The target is the toxin HigB-2 from Enterobacterales.

Target sequence: MEYLEFIETSVFTRECKKLLTDDEYKEFQSYLLTDPEAGAVIVGTGGCRKIRWAKQDTGKSSGVRAIYYYYSTAGKLYLLLLYSKSEKDSLTNAEKAQLKAVVAGFKE

Starting nanobody, numbered sequentially: QVQLVESGGGLVQAGGSLRLSCAASGSISSDDIMGWYRQAPGKQRELVAAIGSSGIPYYADSVKGRFTLSRDNAKNTVYLQMNSLKPEDTAVYYCNVRSDDDYWGQGTQVTVSS

Co-folded model of the target and the binder:
């Protein structure tokens, strides 16, 4: 029986409350549960992935981008960062290095 | 730029079927998530179904077992087979592609009469 544990950083939790409704976040989690590898791997992060997600009330606002790490052998999905495209376009090399260090800690 | 062309909407009796198509043109990767949202009058747009590079489709609970989403990567086209249609499925259906930007089609009307 496959089971997936979602683990949020404090940063992700804070941004999620700002950027997504509870229903949007439930849809996002349900999608990742269905396809944990949907996001593209980000070079230089030790296997973190970026996924784009549309908001339900999309007026003129961009959707959101989530950075996560799927530790398949442990059945865990770490939700690391969440941001809108209007706030941030891409990760810097320094941010990628920080993610790589965080991911290394997951593997002990 | 990406352009999305929806087709296949229309009027159908409850219990009937429709097949929606969405053809994407422009720069589309197989890694881009494609899917369908719908919006009924006075309601928020809601996710209906989505499919990514793995080919494993996601469905909203309200349509599971009745709708089937498939993707033809060679044609950059997604299809939504809608069976056992109900009046509450009445909405404008929008194709969506999540690429560098979010792209939306113009929408196609689906009306299910009782």
């Amino acid at each position: 029986m496959e089971y997936l544990e979602f683990i949020e950083t404090s940063v992700f939790t804070r941004e999620c409350k700002k950027l997504l409704t509870d229903d949007e976040y439930k849809e996002f989690q349900s999608y990742l549960l269905t396809d944990p590898e949907a996001g593209a791997v980000i070079v230089g992060t030790g296997g973190c992935r970026k996924i784009r997600w549309a908001k339900q009330d999309t007026g003129k606002s961009s959707g959101v981008r989530a950075i996560y790490y799927y530790y398949s052998t442990a059945g865990k999905l770490y939700l690391l960062l969440l941001y809108s495209k209007s706030e941030k376009d891409s990760l810097t090399n320094a941010e990628k290095a920080q993610l790589k260090a965080v991911v290394a800690g997951f593997k002990e | 730029q990406v352009q999305l062309v929806e087709s296949g909407g229309g009027l159908v009796q409850a219990g009937g079927s429709l097949r929606l198509s969405c053809a994407a043109s422009g720069s589309i990767s197989s890694d881009d998530i494609m899917g369908w949202y719908r919006q009924a009058p006075g309601k928020q747009r809601e996710l209906v179904a989505a499919i990514g590079s793995s080919g494993i489709p996601y469905y909203a609970d309200s349509v599971k077992g009745r709708f089937t989403l498939s993707r033809d990567n060679a044609k950059n086209t997604v299809y939504l087979q809608m069976n056992s249609l109900k009046p509450e499925d009445t909405a404008v259906y929008y194709c969506n592609v999540r690429s560098d930007d979010d792209y939306w089609g113009q929408g196609t009307q689906v009306t299910v009469s009782s």

Every structure and binding outcome here is a prediction from modelled complexes, not a measurement.

Round 1 makes two swaps in the binder's CDR3, D100V/D102V. Asp100 forms a salt bridge with target Arg52, and Asp102 hydrogen-bonds to the backbone of target Gly63. The variant is predicted to perform better than the starting design and becomes the parent. Val100 makes a backbone hydrogen bond to Arg52, Val102 rests against target Ala54 and Ser62, and binder Asp101 gains a salt bridge to target Arg65. Thinning out a run of acids may let the remaining one pair better.

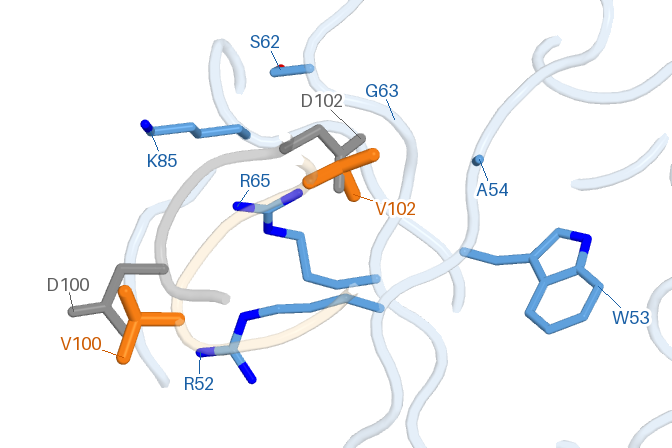
D100V/D102V near target Arg52, Ala54, Ser62 and Gly63, with old side chains gray, new ones orange and target residues blue. Here and below, any dashes link polar atoms that lie close in one sampled model; some don't hold up in repeat predictions, and the text doesn't count them.

Round 2 tries P57N/R98L. Pro57 in CDR2 grazes target Thr34, while Arg98 in CDR3 lies against target Arg52 and Trp53. This binder is predicted to grip far worse, and the modelling finds no dependable placement for it. Either swap could be responsible.

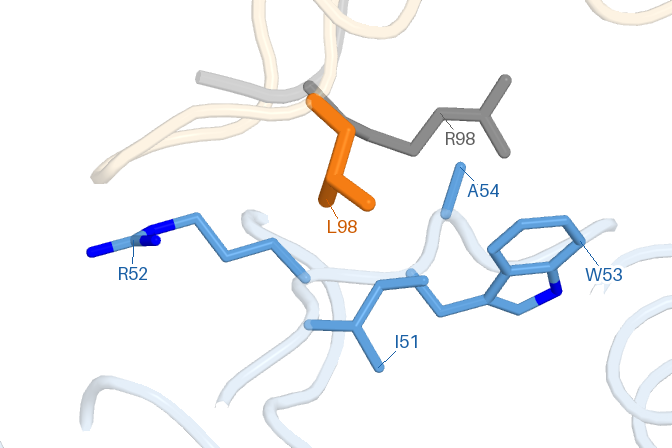
R98L laid onto the parent's pose, beside target Arg52, Trp53 and Ala54.

Round 3 changes CDR2 with A50D/S53G/S54T. Ala50 touches target Tyr31, Ser53 hydrogen-bonds to the backbone of target Glu37, and Ser54 to target Asp35. Relative to the parent, these swaps make a much poorer predicted binder, with no clear pose. A charge pressed against an aromatic ring and the loss of a hydroxyl are both plausible costs.

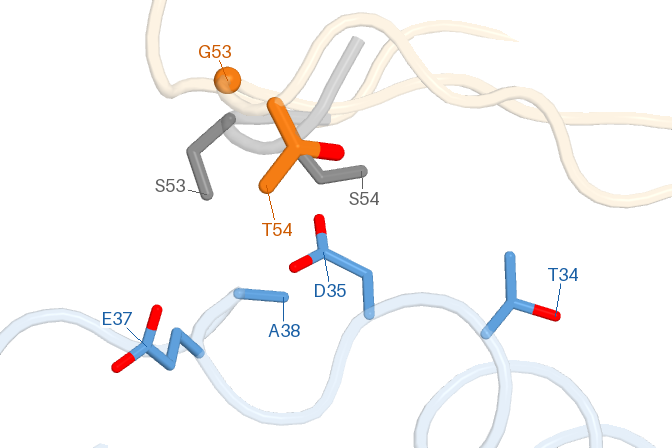
S53G and S54T laid onto the parent's pose, near target Asp35 and Glu37.

Round 4 is I33L/P57V/Y58W. Ile33 in CDR1 contacts target Tyr31 and Ile51, Tyr58 in CDR2 covers target Ser30, Tyr31 and Thr34, and Pro57 skims Thr34. The variant is expected to perform worse than the parent, and its position is uncertain. All the swaps are hydrophobic, so shape may matter here as well as greasiness.

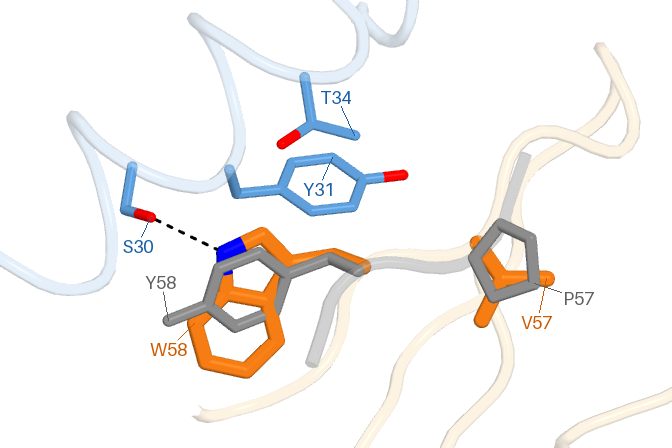
P57V and Y58W with target Ser30, Tyr31 and Thr34.

Round 5 brings A50E/S99G/D101N. Ala50 sits against target Tyr31, the backbone of Ser99 bonds to target Arg52, and Asp101 pairs with target Arg65 and Lys85. The predicted grip is far worse, and no convincing pose emerges. Neutralizing Asp101 gives up its salt bridges, though a crowded position 50 or a floppier CDR3 could also hurt.

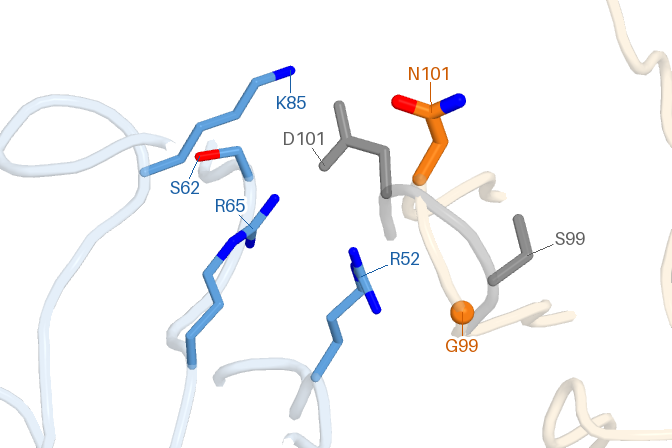
S99G and D101N laid onto the parent's pose, near target Arg52, Arg65 and Lys85.

Round 6 tests S54T/S99N/V100L. Ser54 bonds to target Asp35, while Ser99 and Val100 hold target Arg52 through their backbones. The result is a much poorer binder in the prediction, without a settled pose. Each side chain grows, which might disturb these short-range bonds.

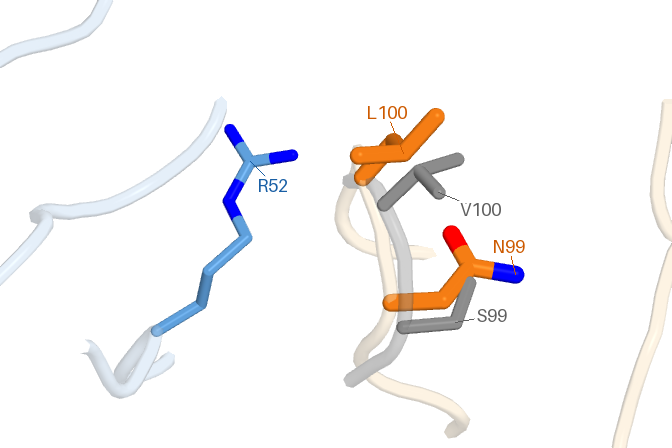
S99N and V100L beside target Arg52.

Round 7 is a single swap, D101Y, at the aspartate that bridges target Arg65 and Lys85. The variant is predicted to perform worse than the parent and cannot be placed reliably. Tyrosine is bulky and uncharged, so this basic patch probably prefers a compact acid.

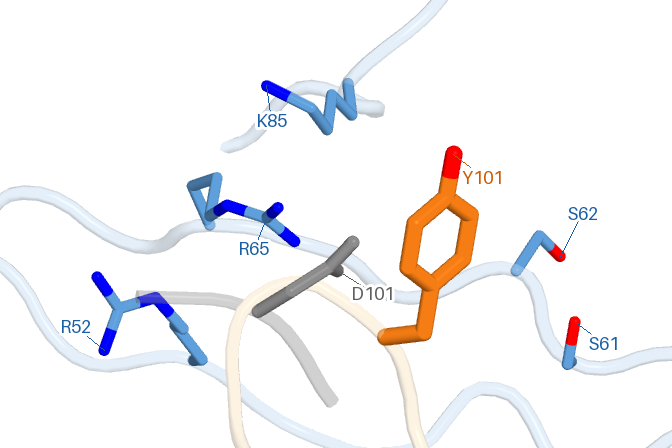
D101Y with target Arg65 and Lys85.

Round 8 combines A50Y/D101N, again changing the binder's contacts with target Tyr31 and with target Arg65 and Lys85. The modelled grip is far worse, with no trustworthy pose. Every replacement of Ala50 so far is larger, and every replacement of Asp101 drops the charge. Either could explain this loss.

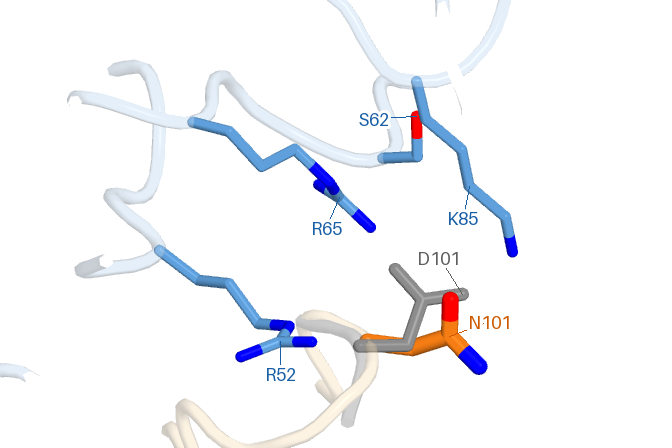
D101N laid onto the parent's pose, near target Arg65 and Lys85.

Round 9 tries R98I, where the arginine lies along target Arg52 and Trp53. The swap makes a far better predicted binder and is carried forward. Ile98 covers both residues and reaches target Ala54. Binder Ile33 now touches Trp53, and Val102 pairs backbones with target Ser61, although backbone bonds to target Tyr31 and Arg52 disappear. A compact hydrophobe likely suits this strand better than a positive charge beside Arg52. Leucine's poor showing in round 2 could reflect its different branching or the accompanying P57N.

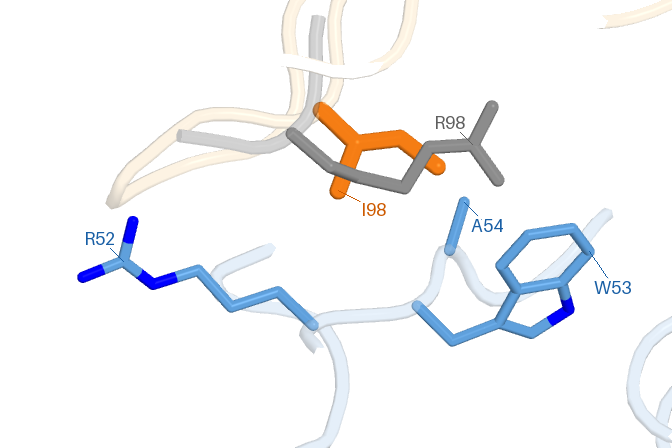
R98I against target Arg52, Trp53 and Ala54.

Round 10 makes S54R/I98D. Ser54 bonds to target Asp35, and Ile98 covers target Arg52, Trp53 and Ala54. The variant is predicted to perform far worse than the parent, and no firm pose appears. Both new charges have an opposite charge nearby, but burying an acid against Trp53 is probably costly, and arginine may not fit where serine does.

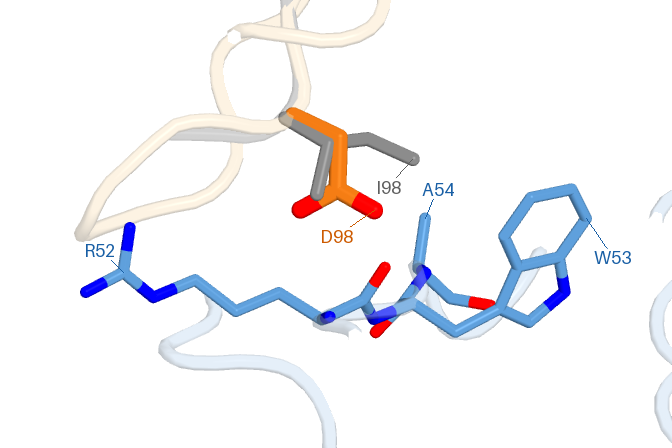
I98D laid onto the parent's pose, by target Arg52, Trp53 and Ala54.

Round 11 is I98F/V100D. Ile98 lies on the target's Arg52–Ala54 stretch, and Val100 leans on target Arg52 and Lys85. This binder is expected to grip far worse. Phe98 touches the same residues and Asp100 makes backbone bonds to target Arg52 and Arg65, but binder Ile33 loses target Trp53 and Val102 loses target Ser61. The larger ring may push its neighbours out of place, though it is not tested alone.

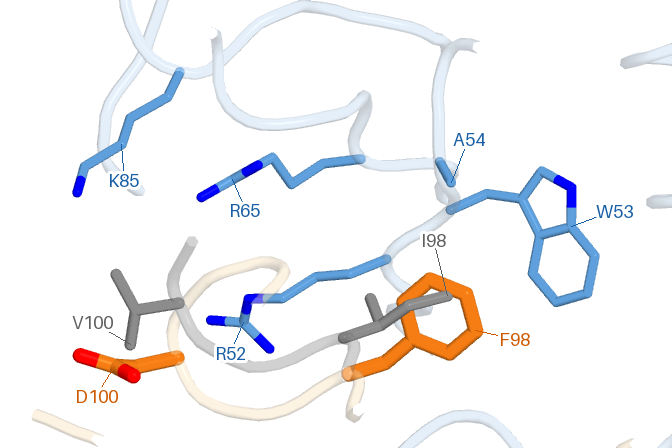
I98F/V100D with target Arg52, Trp53, Ala54, Arg65 and Lys85.

Round 12 tries I56Y/S99T/V100D. Ile56 in CDR2 brushes target Thr34, Ser99 now only skims target Arg52, and Val100 touches Arg52 and target Lys85. The swaps give a predicted binder about equivalent to the parent, which stays. Tyr56 and Thr99 remain peripheral, while Asp100 forms salt bridges with target Arg52, Arg65 and Lys85. These bring no net gain, perhaps because stripping water from charges offsets their attraction. The tolerance for Asp100 here also points toward Phe98 as the trouble in round 11.

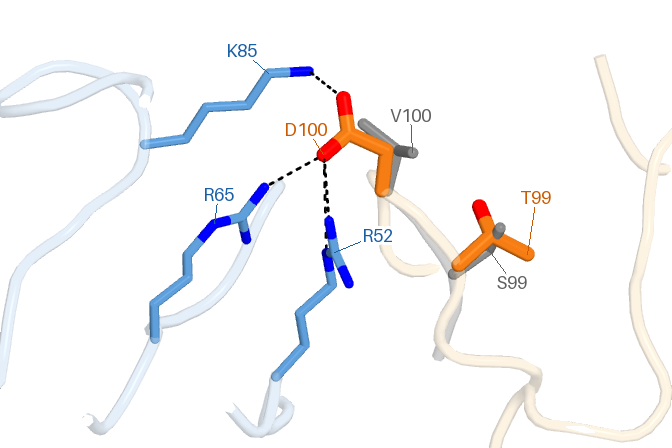
S99T and V100D near target Arg52, Arg65 and Lys85.

Round 13 tests Y58K, replacing the ring that spans Ser30, Tyr31 and Thr34 on the target's helix. The variant is predicted to perform far worse, with no reliable placement. A thin, flexible lysine probably cannot supply the broad surface that tyrosine lays over this helix.

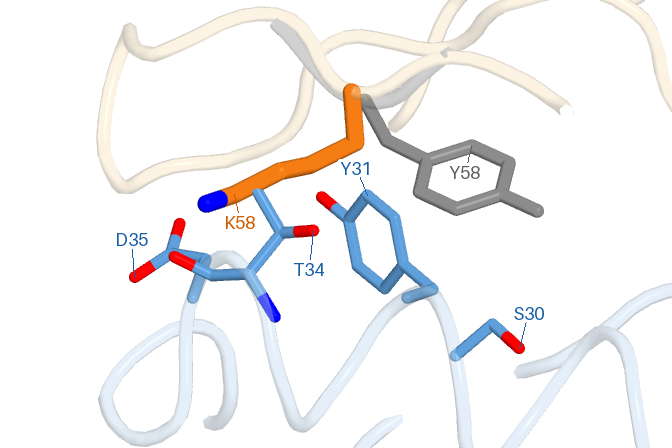
Y58K laid onto the parent's pose, by target Ser30, Tyr31 and Thr34.

Round 14 is I51N, at a CDR2 residue that hardly reaches target Tyr31. The predicted grip is about the same, and the parent is kept. Asn51 is just as marginal. Binder Gly52 regains a backbone bond to Tyr31, while Ala50 slips off that ring and framework Arg45 leaves target Gln56, so the changes may cancel.

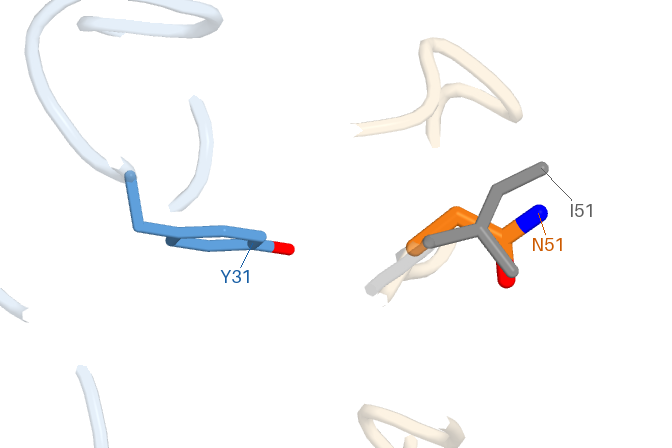
I51N beside target Tyr31.

Round 15 makes I33P, where the isoleucine nestles among target Tyr31, Ile51 and Trp53. The swap yields a much poorer predicted binder with no clear pose. Proline likely leaves this hydrophobic cluster underfilled, and it may distort the CDR1 backbone too.

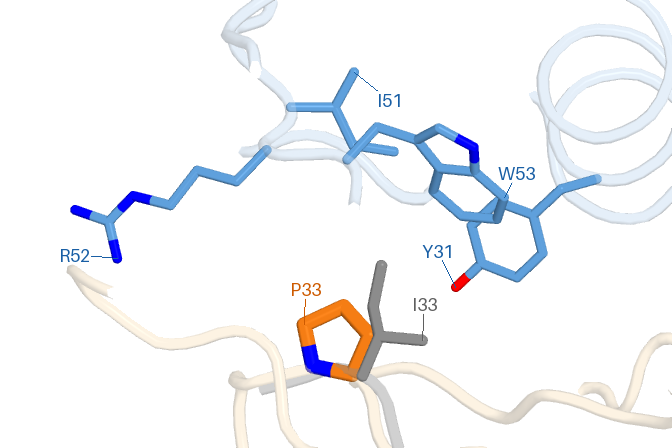
I33P among target Tyr31, Ile51 and Trp53.

Round 16 combines I51L/P57E/S99P, at positions that only brush target Tyr31, Thr34 and Arg52, respectively. The variant is expected to perform far worse than the parent, and its pose is unresolved. Such light contacts do not explain the loss, though proline at 99 could bend CDR3 unfavorably.

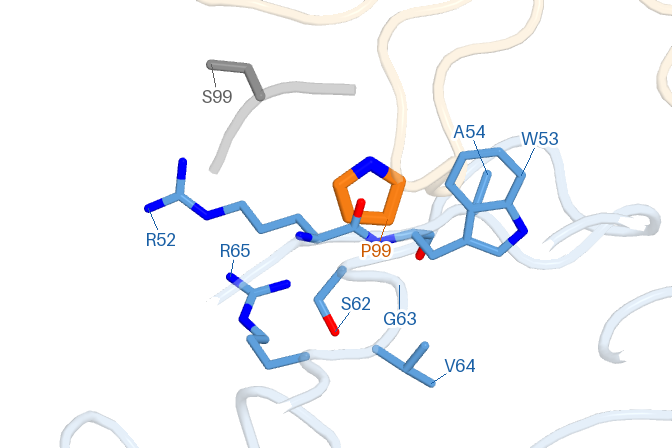
S99P laid onto the parent's pose, near target Arg52, Trp53 and Arg65.

Round 17 tries D32A/I51N/P57A. Asp32 in CDR1 has no lasting target contact, while Ile51 and Pro57 graze target Tyr31 and Thr34. This binder is predicted to grip better and becomes the parent. The new side chains add no contacts themselves. Instead, binder Asp31 forms a salt bridge with target Arg52, Gly52 bonds to Tyr31, and Ile56 settles against target Asp35, while Ala50, Val100 and Val102 give up some contacts. Since I51N alone changes little, the alanines may help the loops resettle, separately or together with it.

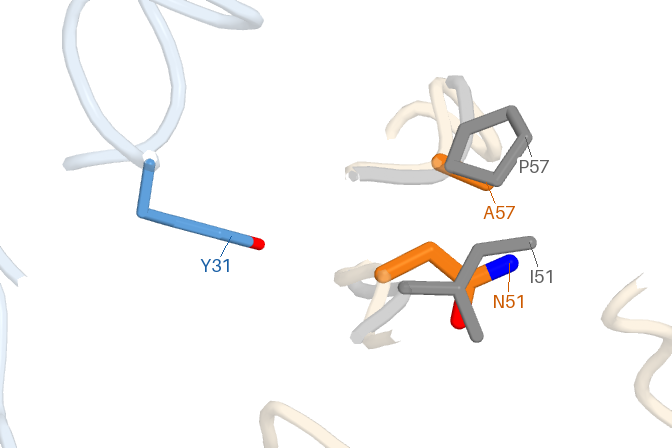
I51N and P57A near target Tyr31.

Round 18 is I33N, again at the residue tucked against target Tyr31, Ile51 and Trp53. Relative to the parent, it makes a far poorer predicted binder, lacking a credible pose. A polar amide probably pays to shed its water here and gets little back.

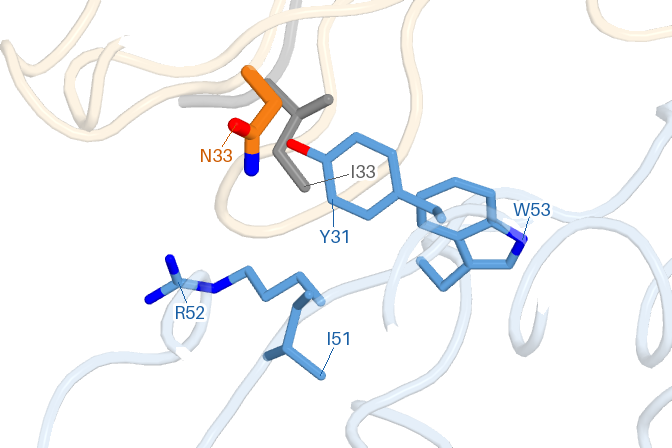
I33N laid onto the parent's pose, among target Tyr31, Ile51 and Trp53.

The best design overall is the one from round 17, carrying D32A/I51N/P57A/R98I/D100V/D102V. It is predicted to bind far better than the start, with a confidently modelled interface.

Its sequence: QVQLVESGGGLVQAGGSLRLSCAASGSISSDAIMGWYRQAPGKQRELVAANGSSGIAYYADSVKGRFTLSRDNAKNTVYLQMNSLKPEDTAVYYCNVISVDVYWGQGTQVTVSS

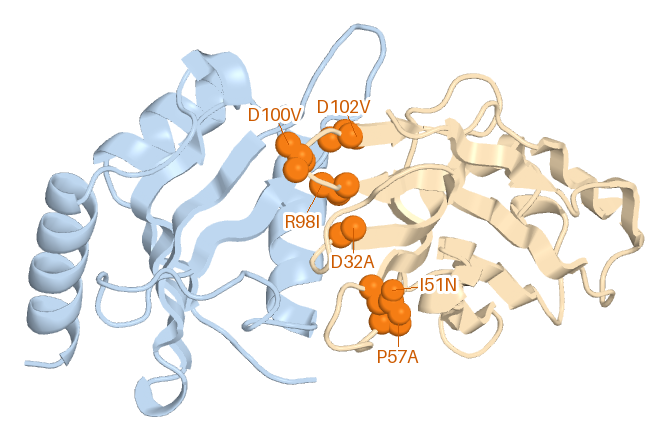
The whole final complex, with the target pale blue, the binder pale orange and the side chains that differ from the start as orange spheres.

For HigB-2, the predictions favor a well-fitted hydrophobic centre: isoleucine at binder position 33 against target Tyr31, Ile51 and Trp53, isoleucine at 98 along target Arg52 to Ala54, and tyrosine at 58 over the target's helix. Around it, they favor an acid at binder position 101 for target Lys85, with Asp31 reaching target Arg52. Binder Ser54, which bonds to target Asp35, and the small Ala50 look worth keeping, though neither is changed alone. Valine suits 102, beside target Ala54, while 100 appears to accept valine or aspartate and 51 tolerates asparagine.

The predictions argue against polar or charged side chains in the centre and against proline at 33, and less directly against a large ring at 98 or proline at 99. Adding salt bridges does not by itself improve the predicted binding.